The target was a DUF6879 domain-containing protein from Actinomycetes.

Target sequence, possibly a single domain of the protein: MQPPAREALAQARQSAVHLELRDAYTLDDPGYIAWQHGARLDRDERAAWWNGWHDAVRDAVDRGVTVRRARVVSEPISDYVAYEYDITFTNVAAGEAVRWLPRRRATGLALPSTDFWVFDGERVLLHHFTGHGELDENGREYTADPGLVKLCVDAFDAVWERATPHENYRPR

Starting minibinder, 67 residues long: MKKRIKIEHIQIIGDEEVSKKITEEDILEEFKKTYPDAEDDEKEVVFIIDEEGKENVILVKAKLVEE

All structures and effects on binding were predicted by computer, and none was measured.

The first candidate, Glu55Tyr, ranked far lower than the starting design, our initial reference. Glu55, on the binder's third strand, had hydrogen-bonded to the target's His37 and rested against it. With tyrosine, no reliable complex was predicted. Perhaps the bulky ring could not reproduce the fit between carboxylate and imidazole.

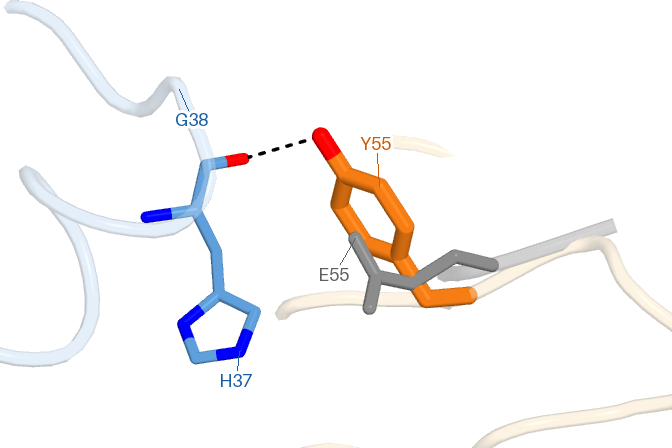
Glu55Tyr beside target His37 and Gly38, with the old side chain in gray, the new one in orange and target residues in blue. Here and below, any dashes link polar atoms that lie close in one sampled model; some don't hold up in repeat predictions, and the text doesn't count them.

Val46Met, on the second strand, was computed to be strongly unfavorable. The binder's valine had nestled against Pro30, Ile33 and Ala34, a nonpolar patch on a target helix. Methionine is also nonpolar, but longer and more flexible, and it left the binder's placement uncertain. That suggested that shape mattered here as well as hydrophobicity.

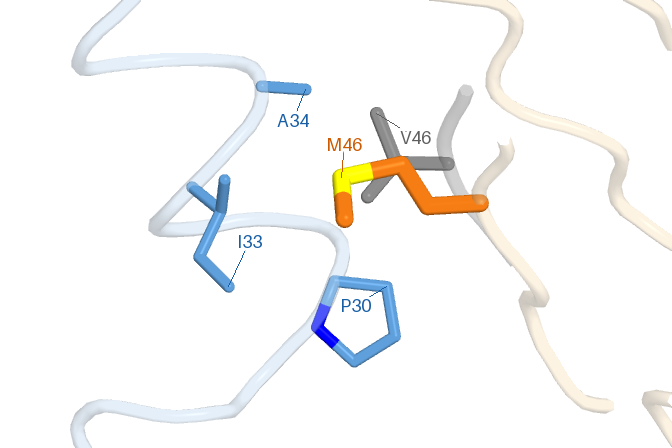
Val46Met with target Pro30, Ile33 and Ala34.

With Glu55Met+Leu59Arg, both on the third strand, predicted binding was greatly reduced. Methionine removed the carboxylate that had bonded to target His37, while arginine put a charge where leucine had covered target Pro30 and Ala34. Either could have been costly, and there was no dependable model of the complex to help separate them.

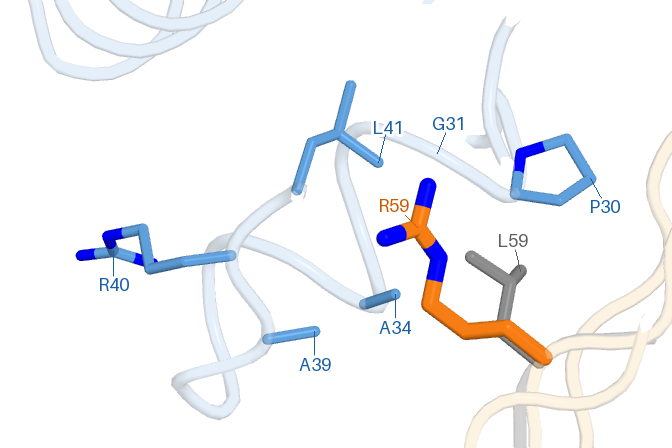
Leu59Arg among target Pro30, Gly31, Ala34 and nearby loop residues.

Next came Gln11Asn+Glu55Lys, which ranked lower than the reference. Gln11, on the binder's first strand, had hydrogen-bonded to the backbone of target Arg40, a residue the shorter asparagine hardly reached. Lysine only grazed target His37, and elsewhere the salt bridge from binder Asp41 to target Arg6 disappeared. These lost polar contacts plausibly explained the drop, though neither substitution could be singled out.

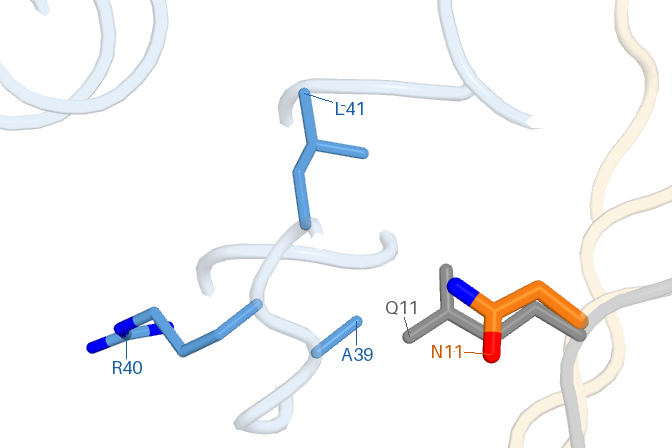
Gln11Asn beside target Ala39, Arg40 and Leu41.

Glu55Val, tried alone, was computed to be unfavorable. Valine's short side chain cannot form hydrogen bonds, and it kept only a glancing contact with target His37. This isolated change suggested that glutamate's reach and polar tip were useful at that spot.

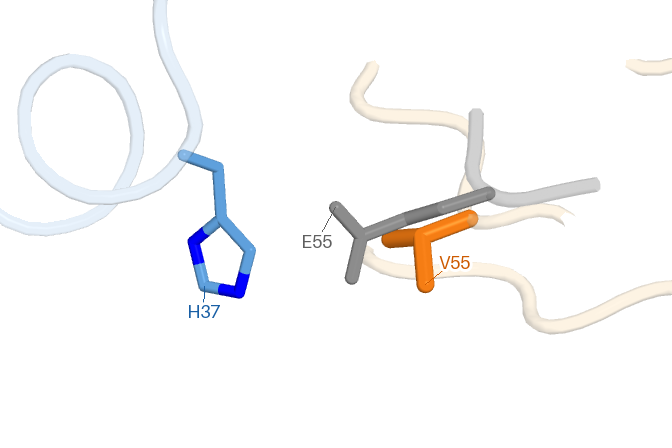
Glu55Val next to target His37.

The candidate His9Arg+Gln11Tyr+Asp41Met ranked far lower. On the binder's first strand, His9 had hydrogen-bonded to target Glu45 and lain against target Ala47 and Ala48. The candidate replaced it along with the glutamine that reached target Arg40 and the loop aspartate that paired with target Arg6. Arginine can in principle pair with a glutamate, but with all these polar groups altered at once, no convincing binding arrangement emerged.

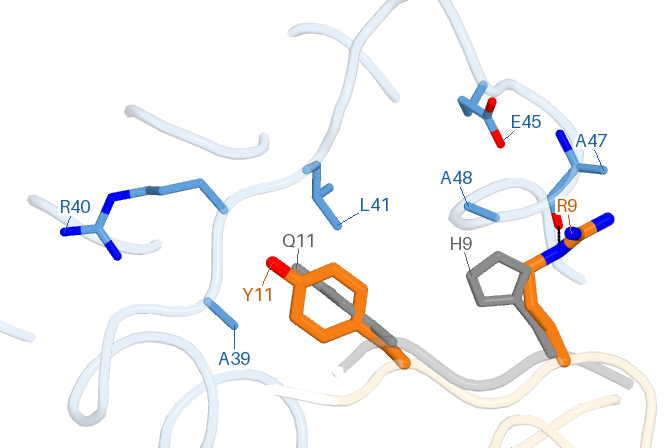
His9Arg+Gln11Tyr near target Arg40, Glu45, Ala47 and Ala48.

Val46Trp sharply reduced predicted binding. The binder could no longer be placed with confidence, so the new contacts were unknown. The indole was probably too large for the space valine had occupied against target Pro30, Ile33 and Ala34, a reading consistent with the methionine result.

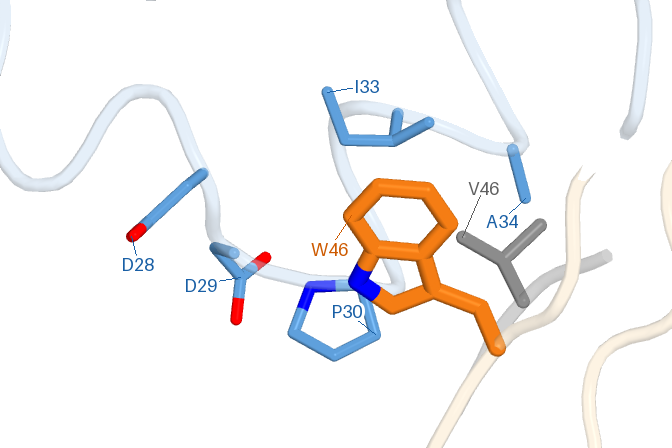
Val46Trp with target Asp28, Asp29, Pro30, Ile33 and Ala34.

Gln11Met+Glu44Ile+Val46Ala was computed to be highly unfavorable. Methionine lacked the amide that had bonded to the backbone of target Arg40, and alanine offered less surface to the target's nonpolar patch. Binder Glu44, on the second strand, had only brushed target Pro30, Gly31 and Ala48. The modelled complex was unreliable, and the cost of shrinking position 46 could not be separated from the rest.

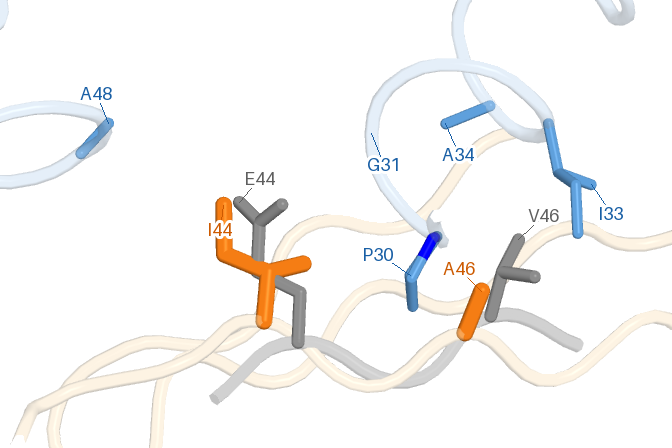
Glu44Ile+Val46Ala near target Pro30, Gly31, Ile33, Ala34 and Ala48.

For Val45Ile+Val46Ser+Glu55Ser, predicted binding was much reduced. Binder Val45 had made only faint contact with target Pro30. The serines replaced more involved residues, putting a hydroxyl where valine had met nonpolar surface and shortening the side chain that had reached target His37. They seemed the likelier causes, but no trustworthy structure was available to confirm it.

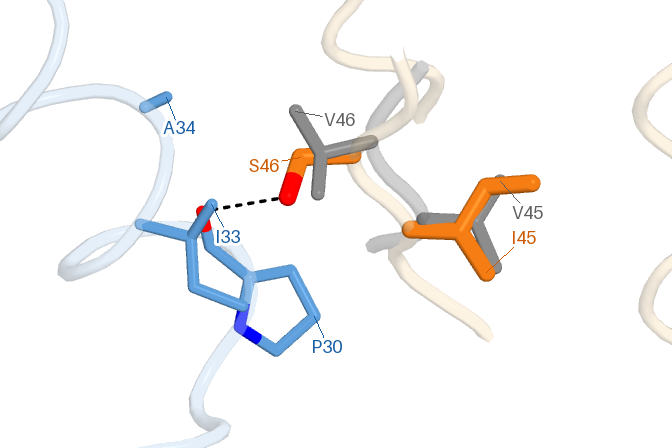
Val45Ile+Val46Ser beside target Pro30, Ile33 and Ala34.

Ile13Met+Ile48Leu+Glu55Ser ranked lower. On the first strand, position 13 shifted from target Gly38 and Ala39 to His37 and Gly38. On the second, leucine kept isoleucine's contact with target His37 and added Ile33, while binder Leu59 picked up target Gly31. The new Ser55, however, had no lasting contact with the target. The added packing apparently did not offset what was lost, including the hydrogen bond to target His37.

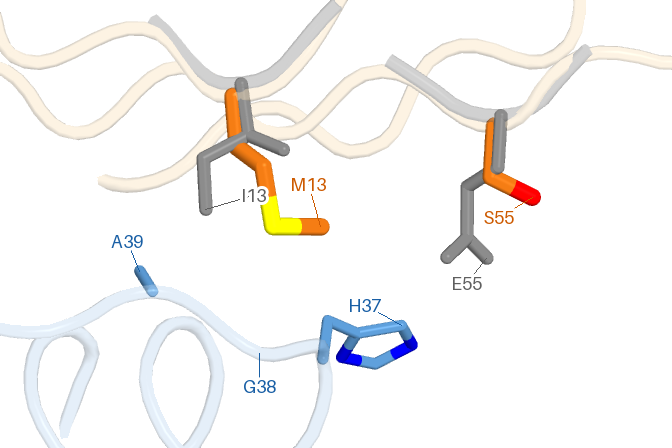
Ile13Met+Glu55Ser around target His37, Gly38 and Ala39.

Ile13Val improved predicted binding and replaced the starting design as the reference. Isoleucine had lain against Gly38 and Ala39 in a target loop, whereas valine, one carbon smaller, rested on Ala39 alone. A compact side chain may have sat more comfortably against that loop while keeping the branching that suits a strand, although no new contact accounted for the gain.

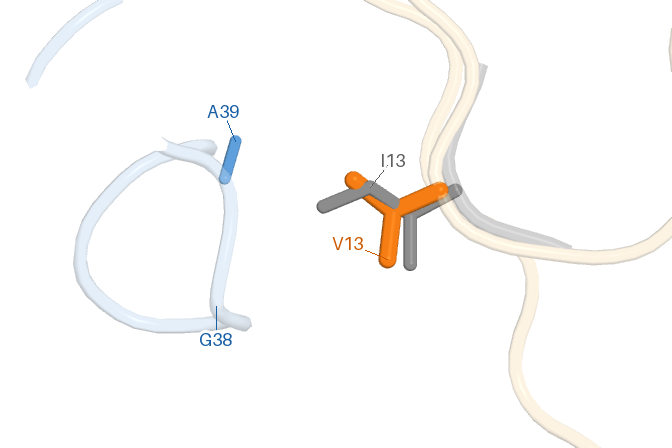
Ile13Val with target Gly38 and Ala39.

Added to that design, Ile5Val+Glu8Ile ranked higher, and both first-strand substitutions were carried forward. Position 5 had no persistent target contact before or after. Position 8 went from none to a light touch on target Ala47, and the salt bridge between binder Asp41 and target Arg6 was lost. The contacts did not explain the improvement, though isoleucine's preference for strands might have played a part.

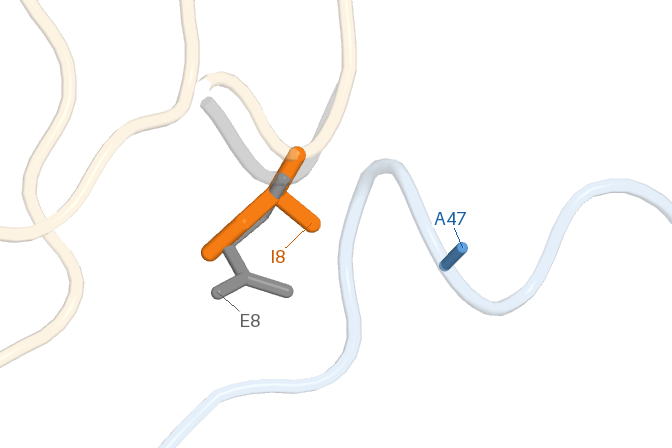
Glu8Ile near target Ala47.

Ile48Leu+Val57Gln was computed to be very unfavorable against the new reference. Binder Ile48 had leaned on target His37, and Val57, on the third strand, on target Ala34 and His37. The candidate had no well-defined position on the target. Leucine at 48 had earlier been compatible with a defined complex, so suspicion fell on the longer, polar glutamine, but it was not tested alone.

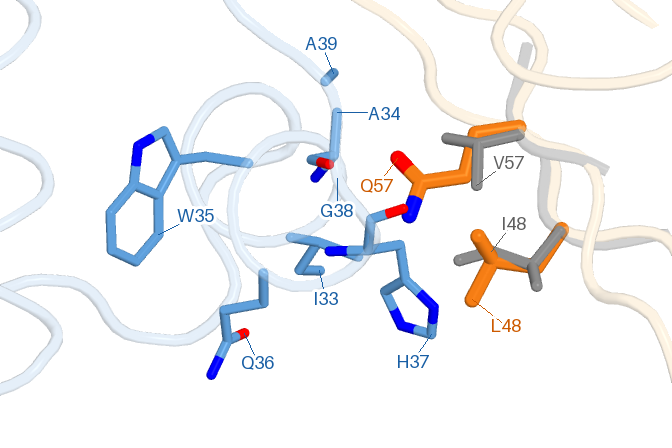
Ile48Leu+Val57Gln superimposed on the earlier design's pose, with target residues Ile33 through Ala39.

The single substitution Glu44Phe ranked far lower. The glutamate had merely skimmed target Pro30, Gly31 and Ala48, yet with phenylalanine the prediction gave no credible complex. Such slight original contacts offered little explanation for so large an effect.

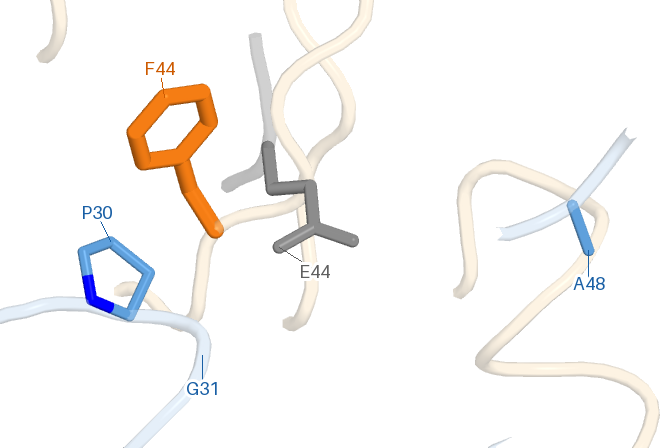
Glu44Phe beside target Pro30, Gly31 and Ala48.

Predicted binding was reduced by Val57Ser. Serine stayed against target His37 but lost valine's contact with target Ala34. New packing elsewhere, of binder Gln11 on target Ala39 and binder Ile48 on target Ile33, did not make up the difference. Together with the glutamine candidate, this suggested that position 57 was best served by a compact, nonpolar side chain.

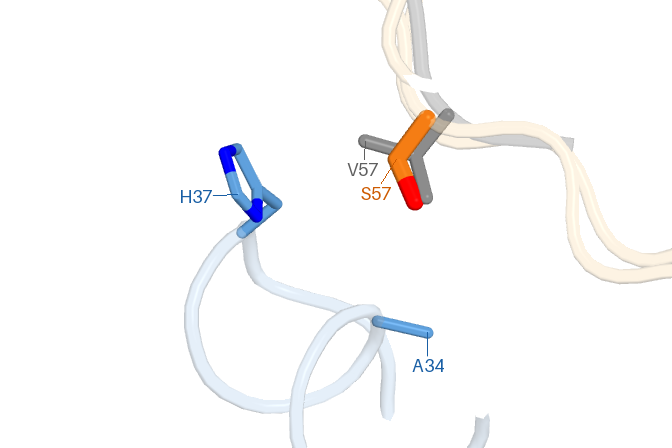
Val57Ser with target Ala34 and His37.

Gln11Ala+Ile48Glu+Glu55Asp was computed to be strongly unfavorable. Alanine could not supply the side-chain hydrogen bond to target Arg40, glutamate put a charge where isoleucine had met target His37, and aspartate kept the charge at 55 but shortened its reach. The binding geometry was left unresolved, so each remained only a possible cause.

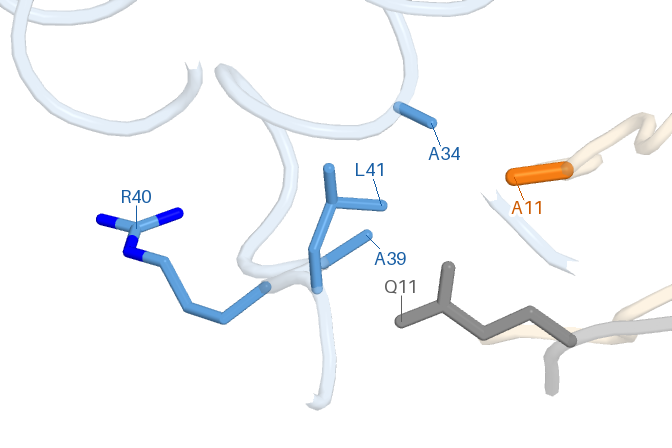
Gln11Ala overlaid on the earlier design's pose, with target Ala34, Ala39, Arg40 and Leu41.

Gln11Glu+Val46Leu+Lys61Asn ranked far lower than the reference. Glutamate lost the hydrogen bond to target Arg40, while leucine still covered target Pro30, Ile33 and Ala34. On the third strand, Lys61 had bonded to the backbone of target Ala47 and Trp50, and the shorter asparagine bonded to that of Ala48 instead.

The effects spread, as binder Ile48 and Glu55 both stopped packing against target His37, and binder Glu44 came close to the like-charged target Asp29. Binder Asp41 regained its salt bridge to target Arg6 and binder Glu42 met target Asn51, but the rearrangement seemed to cost much more than it returned.

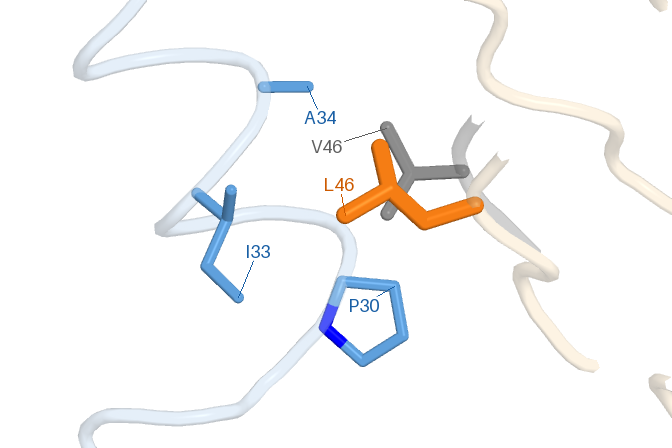
Val46Leu against target Pro30, Ile33 and Ala34.

With Lys21Leu+Lys43His+Glu44Phe, predicted binding was improved, and this candidate became the reference. Neither position 21, in the binder's first helix, nor position 43, on its second strand, held a steady target contact before or after. Phenylalanine kept the light contacts with target Pro30, Gly31 and Ala48 and also brushed Leu41 and Trp49, plausible neighbors for an aromatic ring. Binder Asp41 recovered its salt bridge to target Arg6 and bonded to the backbone of target Gly52, while binder Leu59 lost its packing on target Pro30.

Since Glu44Phe alone had ranked far lower, the result depended on one or both of its companions. They may have adjusted how the binder presented that strand and the adjoining loop, but the contacts did not reveal how.

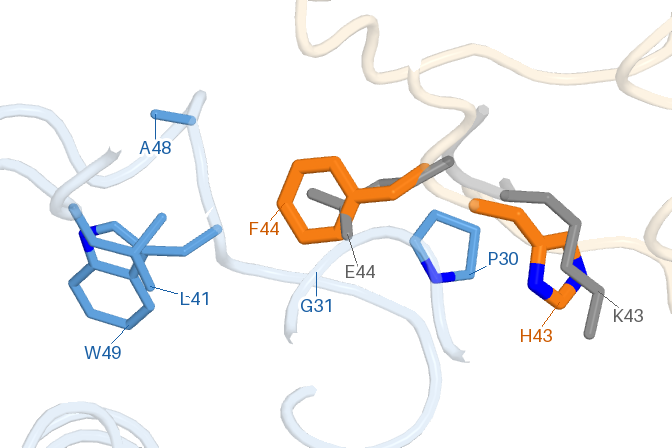
Lys43His+Glu44Phe with target Pro30, Gly31, Leu41, Ala48 and Trp49.

That candidate was the best overall. It carried Ile5Val+Glu8Ile+Ile13Val+Lys21Leu+Lys43His+Glu44Phe, ranked far higher than the starting design, and had a confidently predicted interface.

Final sequence: MKKRVKIIHIQIVGDEEVSKLITEEDILEEFKKTYPDAEDDEHFVVFIIDEEGKENVILVKAKLVEE

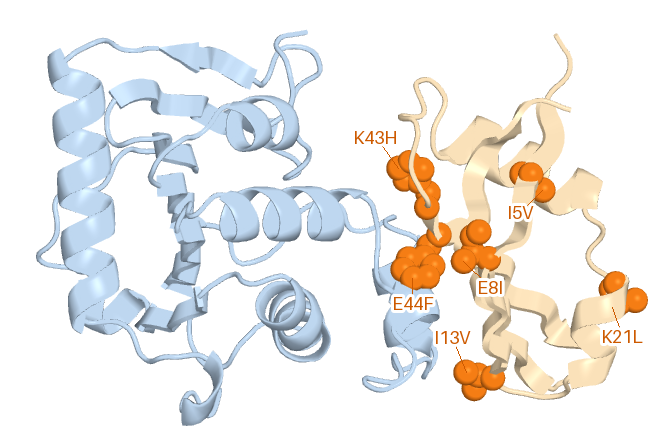
The whole final complex, with the target in pale blue, the binder in pale orange and the side chains that differ from the start as orange spheres.

So what did this target want from a binder? The predictions favored a nonpolar strand surface, made of binder Val46, Ile48, Val57 and Leu59, laid against target Pro30, Ile33, Ala34 and His37. Valine was preferred to the alternatives tried at 46 and 57, and to isoleucine at 13, beside target Ala39. In the final model, binder Thr34 and Tyr35 also rested on target Pro30.

Around that surface, they favored polar side chains with enough reach: binder Glu55 to target His37, binder His9 to target Glu45, binder Gln11 to the target backbone at Arg40, and binder Lys61 to the target backbone at Ala47 and Trp50. The binder's acidic loop residues Glu39 and Asp41 paired with target Arg6, although one improvement came despite losing the Asp41 bridge.

The clearest things to avoid were bulky side chains at 46, a polar one at 57, and giving up glutamate at 55. The predicted gains came from a small trim at 13 and from combined substitutions at or beyond the edge of the interface, where phenylalanine at 44 was favored only in the company of Leu21 and His43.